Student: The target is copper resistance protein NlpE from Chitinophaga lutea.

Target sequence: MTCLLASLQAHAQEGGTPYLYKGTVDGKLPVTMFLHAVPSECSGEMIYQGIYRYDKTAEPDNWLLLNIDHNGKNQFVMVETGFSGVLVLRKVGDTLTGIWLHPDGQKQMKVELKKKPVTEGQAEKYMNELDAANERDHDC

Starting minibinder: MDEEFKRKIEELEKRAPNNPILQPLIDILKDIISRRGSRSRRRRRIIRFLLKLIRKLVRREREKEREEN

Folding the sequences together gives this model.
Amino acid sequence: MTCLLASLQAHAQEGGTPYLYKGTVDGKLPVTMFLHAVPSECSGEMIYQGIYRYDKTAEPDNWLLLNIDHNGKNQFVMVETGFSGVLVLRKVGDTLTGIWLHPDGQKQMKVELKKKPVTEGQAEKYMNELDAANERDHDC
Amino acid sequence: MDEEFKRKIEELEKRAPNNPILQPLIDILKDIISRRGSRSRRRRRIIRFLLKLIRKLVRREREKEREEN
Repeated sequence: MTCLLASLQAHAQEGGTPYLYKGTVDGKLPVTMFLHAVPSECSGEMIYQGIYRYDKTAEPDNWLLLNIDHNGKNQFVMVETGFSGVLVLRKVGDTLTGIWLHPDGQKQMKVELKKKPVTEGQAEKYMNELDAANERDHDC
Repeated sequence: MDEEFKRKIEELEKRAPNNPILQPLIDILKDIISRRGSRSRRRRRIIRFLLKLIRKLVRREREKEREEN
């Protein structure tokens, strides 16, 4: 039934597209990054929301919300919500690579991330963390 | 608004040309500013933050040049 297969594919895109990345900062600090991409109604431009965490911490709410923009090509800028740092990354195939910059401009660290498979169940869990991070984010 | 951001980044670019960290930041910010299809409060906040960061990097570069000379 071709209609069922088309429905499943359309359903996966209704809430946007989840992306899971894992890798390192500073060559040794393991991190996990989750991105959710939705096309803009106005421009068709992809709008990204995202969170990332350093994996070695056991704190359950250690996700940092990322304010994300891109150049419409393969380059991204991702600002940590507390303005504690910024990631400047380039996408090549399944990789995101680049640098993390301290807000004082004196420190930078290498960032290397690889795309990982994500199941619907995992995506739902990460979306819950993204939603929780958005609720905790206040600009006051 | 676009004109304000564009002018500010062009001024910063002139003050620290050919810096390998600064030039990629300037280039991506120029691309973001030139995309008029979607303008949001979030994009403006990102641009302002990046301009502040670039300004700090330019100041540090000029301080290093002074120390070397």

Tutor: All structures and binding changes here come from computational prediction, with nothing measured in a lab.

Student: What does R60I do to the binder?

Tutor: It ranks better and becomes the working design. On the binder's third helix, R60 lies against target Q106, whereas I60 rests on G105. Glycine has no side chain, so a compact hydrophobic group may fit closely over its backbone. The gain comes even though binder R35 loses a backbone hydrogen bond to target N71.

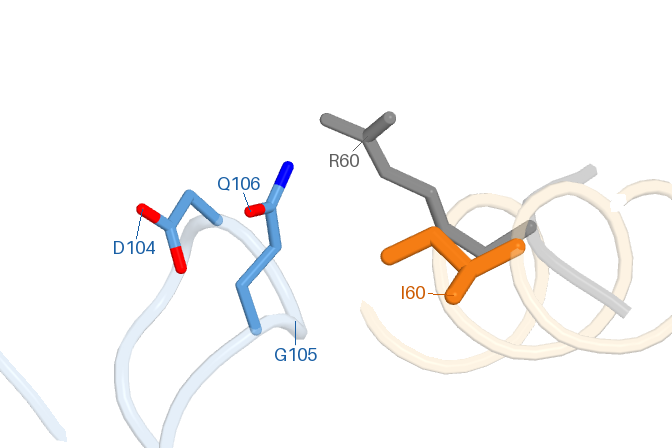
R60I beside target D104, G105 and Q106, with the old side chain gray, the new one orange and target residues blue. Throughout, dashed lines are the polar contacts of just the one model drawn; a bond that most other predictions lack is treated as absent in the text.

Student: What about R45Y, on the same helix?

Tutor: That ranks worse, so R45 stays. The arginine only grazes target N67 and F83, while the tyrosine packs against F83. An aromatic pairing looks attractive, and the contacts don't explain the decline.

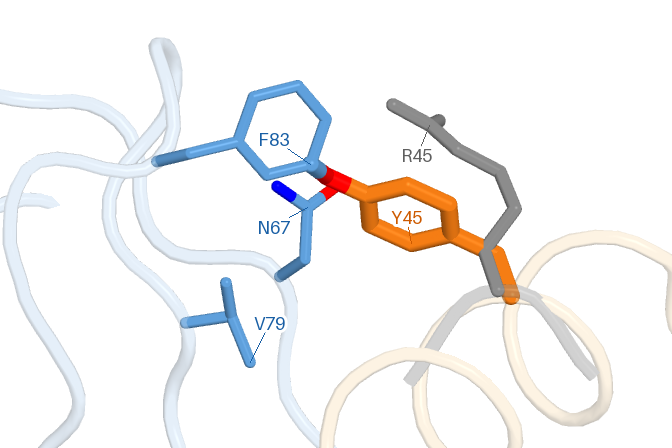
R45Y with target N67, V79 and F83.

Student: And K56Y?

Tutor: A large drop in affinity is expected, and we keep the lysine. K56 touches target D104 and hydrogen-bonds to the backbone of P103. Tyrosine keeps only the D104 contact, and binder I60 comes off G105. The rigid ring may disturb how this stretch of helix sits against the target loop.

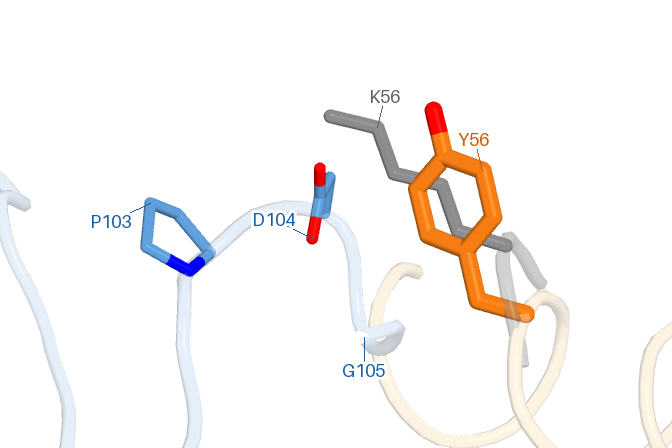
K56Y with target P103, D104 and G105.

Student: How does tyrosine fare a helical turn along, with I60Y?

Tutor: Worse than isoleucine, which we retain. Y60 trades target G105 for Q106, the partner the original arginine had. Both longer side chains miss the glycine, which suggests that a compact one suits this spot.

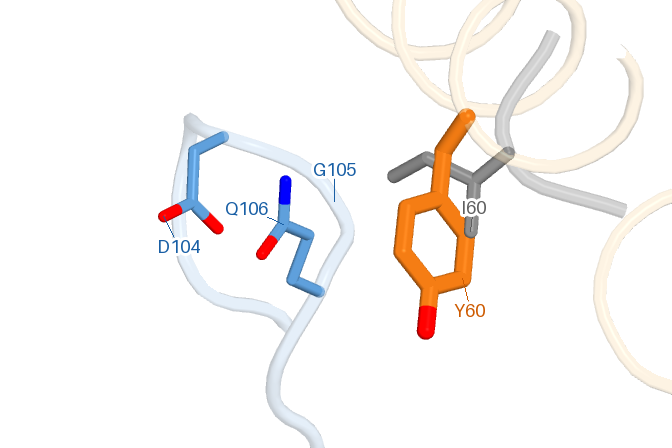
I60Y with target D104, G105 and Q106.

Student: What happens with L53M?

Tutor: It is expected to reduce affinity, so leucine remains. From the third helix, L53 packs against target L101 and P103. Methionine keeps L101 and reaches V86 but gives up P103, while binder I60 loses G105. Perhaps a branched side chain supports the helix against this loop better than a flexible, unbranched one.

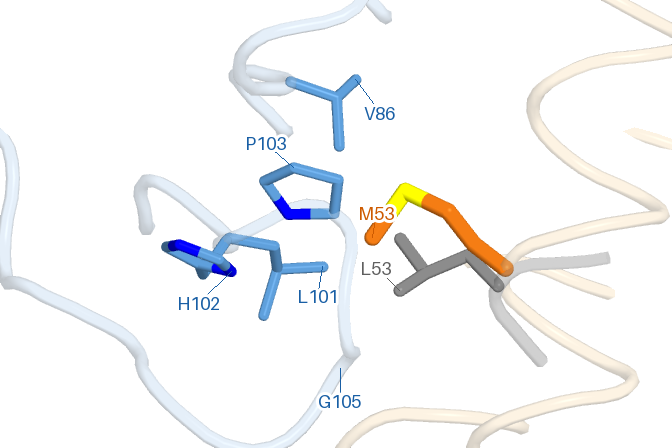
L53M with target V86, L101, H102, P103 and G105.

Student: Next is F49Q.

Tutor: This ranks better and joins R60I in the working design. F49, also on the third helix, contacts target V79, F83, V86 and P103; glutamine keeps only F83. Binder L53 now reaches V86, so removing the ring may let the leucine settle in. Binder K56 also loses its hydrogen bond to P103, so that bond appears dispensable.

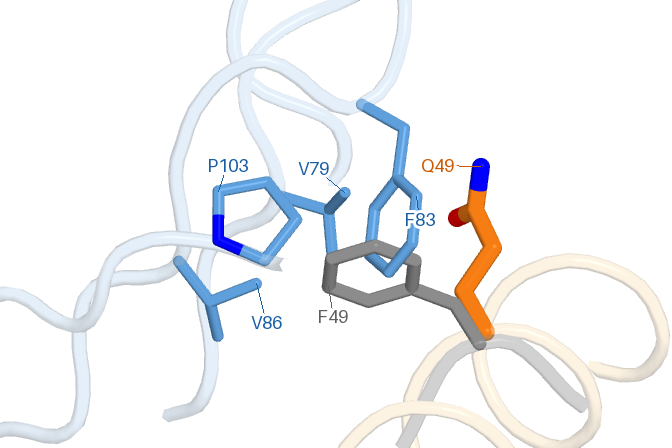
F49Q with target V79, F83, V86 and P103.

Student: With that in place, what does L53V do?

Tutor: The ranking is about the same, and we stay with leucine. Valine holds target P103 and exchanges V86 and L101 for F83. On the binder's second helix, L25 gains target V88 and I28 gains F76, while I21 loses L101. This repacking may compensate for the shorter side chain.

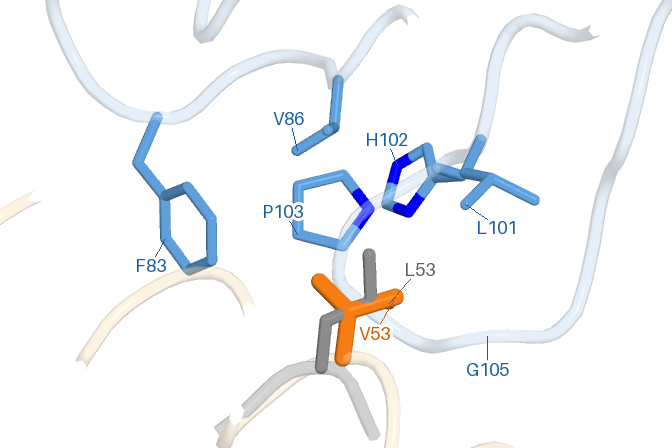
L53V with target F83, V86, L101, H102, P103 and G105.

Student: How about M1N+P24E?

Tutor: Together they are expected to enhance affinity, and both are carried forward. Position 1, at the binder's tip, has no stable target contact before or after. Neither does P24 on the second helix, but E24 forms a hydrogen bond to target Q75 and a salt bridge with R90. Meanwhile binder I21 leaves target L101 and Q108. The new polar contacts are a plausible cause, though neither change is tested alone.

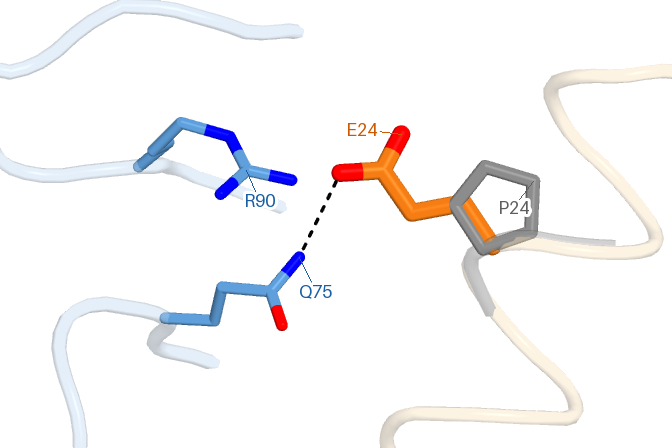
P24E with target Q75 and R90.

Student: What does R36P bring?

Tutor: No real difference in rank, so it is left out. R36, in the loop between the binder's second and third helices, just brushes target S43 and E45. Proline makes no lasting contact, so those light touches seem to matter little.

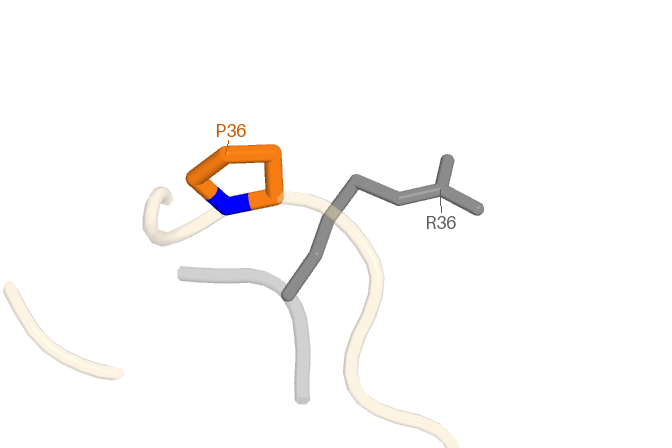
R36P, with no target residue close enough to be drawn.

Student: And its neighbor, R35K?

Tutor: Predicted affinity is essentially unchanged, and R35 stays. Arginine forms salt bridges with target E45 and D69, hydrogen-bonds to the H70 backbone, and packs against H70 and N71. Lysine loses the D69 bridge and H70 packing but preserves the rest. Either positive side chain seems to serve this acidic patch.

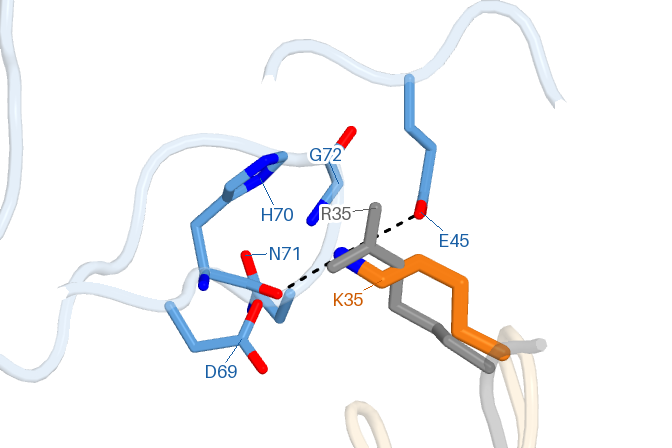
R35K with target E45, D69, H70, N71 and G72.

Student: What is the result of K56I?

Tutor: It ranks level with the working design and isn't adopted. Lysine rests on target D104, while isoleucine only skims P103, D104 and G105. Binder I60 also loses a contact it has by now with target Q106. The positive charge at 56 appears unnecessary, even beside an aspartate.

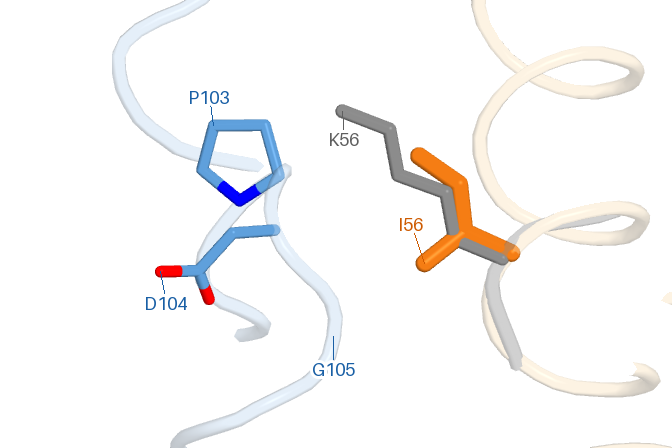
K56I with target P103, D104 and G105.

Student: And L53Q?

Tutor: That ranks far worse, so we keep L53. Leucine packs against target V86, L101 and P103, whereas glutamine makes only glancing contact with these and H102. Binder Q49 gains target V79, and K56 swaps its D104 contact for the P103 hydrogen bond, without making up the loss. A polar amide probably suits this hydrophobic patch poorly.

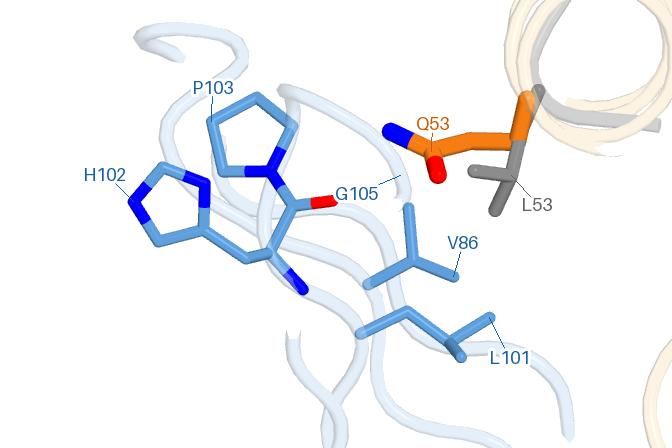
L53Q with target V86, L101, H102, P103 and G105.

Student: What about S38A, in the binder's loop?

Tutor: The rank hardly moves, and serine is retained. S38 has no consistent target contact, and alanine only grazes target S40 and E45, so little seems to be at stake.

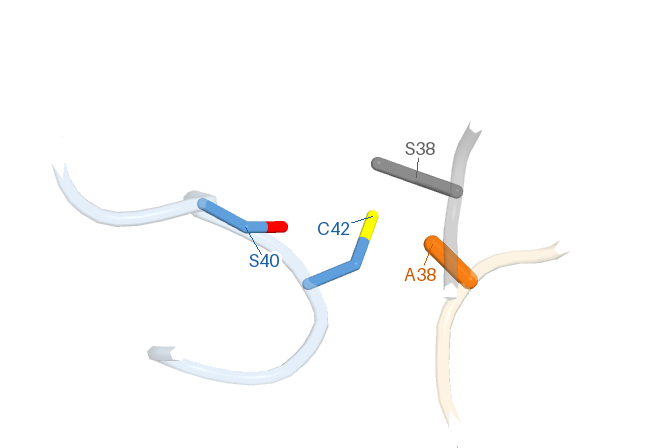
S38A with target S40 and C42.

Student: How does K56L compare?

Tutor: It ranks about the same, leaving the working design as it is. Leucine lies against target D104 as lysine does, and binder I60 again loses Q106. With both leucine and isoleucine tolerated, tyrosine's trouble may be its bulk, although it was tried on an earlier design.

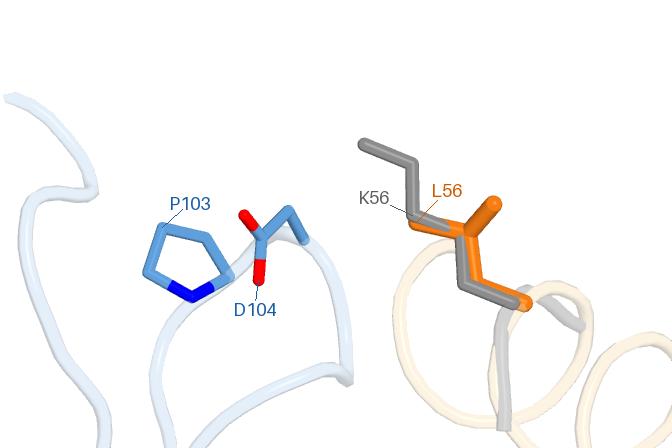
K56L with target P103 and D104.

Student: What does I21T do?

Tutor: No appreciable shift in affinity is expected, so I21 remains. On the second helix, isoleucine and threonine both pack against target I99. Threonine is smaller and more polar, but its similar branching may be enough for this contact.

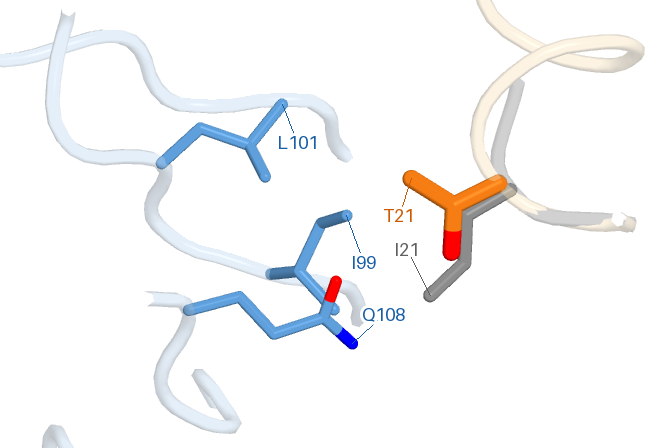
I21T with target I99, L101 and Q108.

Student: And S38A+K56I together?

Tutor: The pair ranks on a par with the working design, as each change does alone, and isn't kept. Neither serine nor alanine at 38 holds a target contact here. I56 takes over lysine's packing on target D104, while binder I60 loses Q106. The combination reveals no hidden benefit.

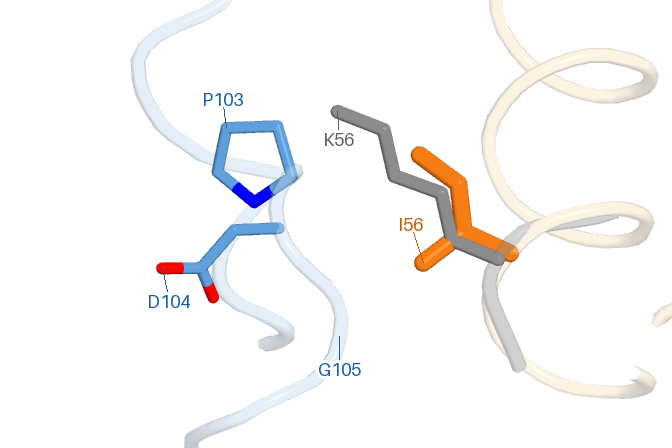
K56I with target P103, D104 and G105.

Student: Which design comes out best overall?

Tutor: The one carrying M1N+P24E+F49Q+R60I. It ranks far better than the start, and its interface is predicted with confidence.

Final sequence: NDEEFKRKIEELEKRAPNNPILQELIDILKDIISRRGSRSRRRRRIIRQLLKLIRKLVRIEREKEREEN

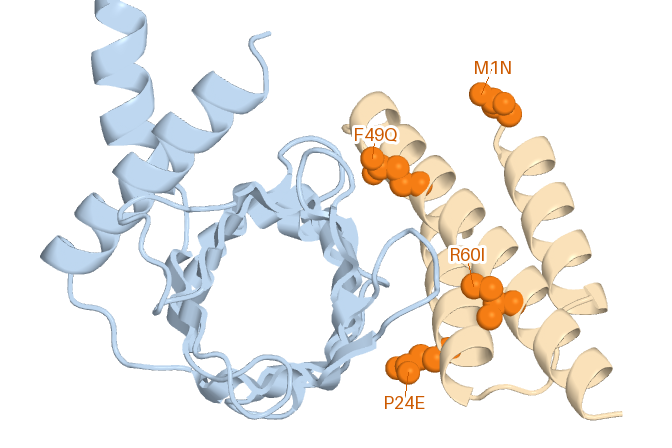
The whole final complex, with the target pale blue, the binder pale orange and side chains that differ from the start as orange spheres.

Student: So what does this target want from a binder?

Tutor: The predictions favor a branched hydrophobic residue at binder position 53, with leucine covering target V86, L101 and P103 and valine an acceptable substitute. They prefer compact isoleucine at 60, over target G105, and glutamine to phenylalanine at 49, beside F83. Binder I28, I32, I46, L50 and L57 supply further packing, though none is varied here.

Around that packing, the modelled interface pairs opposite charges. Arginine or lysine at binder 35 faces the acidic patch of target E45 and D69, as does the untested R43. Binder D31, also untested, meets target K73. Glutamate at 24 reaches target Q75 and R90, with its apparent benefit seen only alongside M1N.

Binder positions 21, 36 and 38 tolerate the changes tried, and 56 accepts lysine, leucine or isoleucine. The predictions argue against tyrosine at 45, 56 or 60, against methionine at 53, and strongly against glutamine at 53.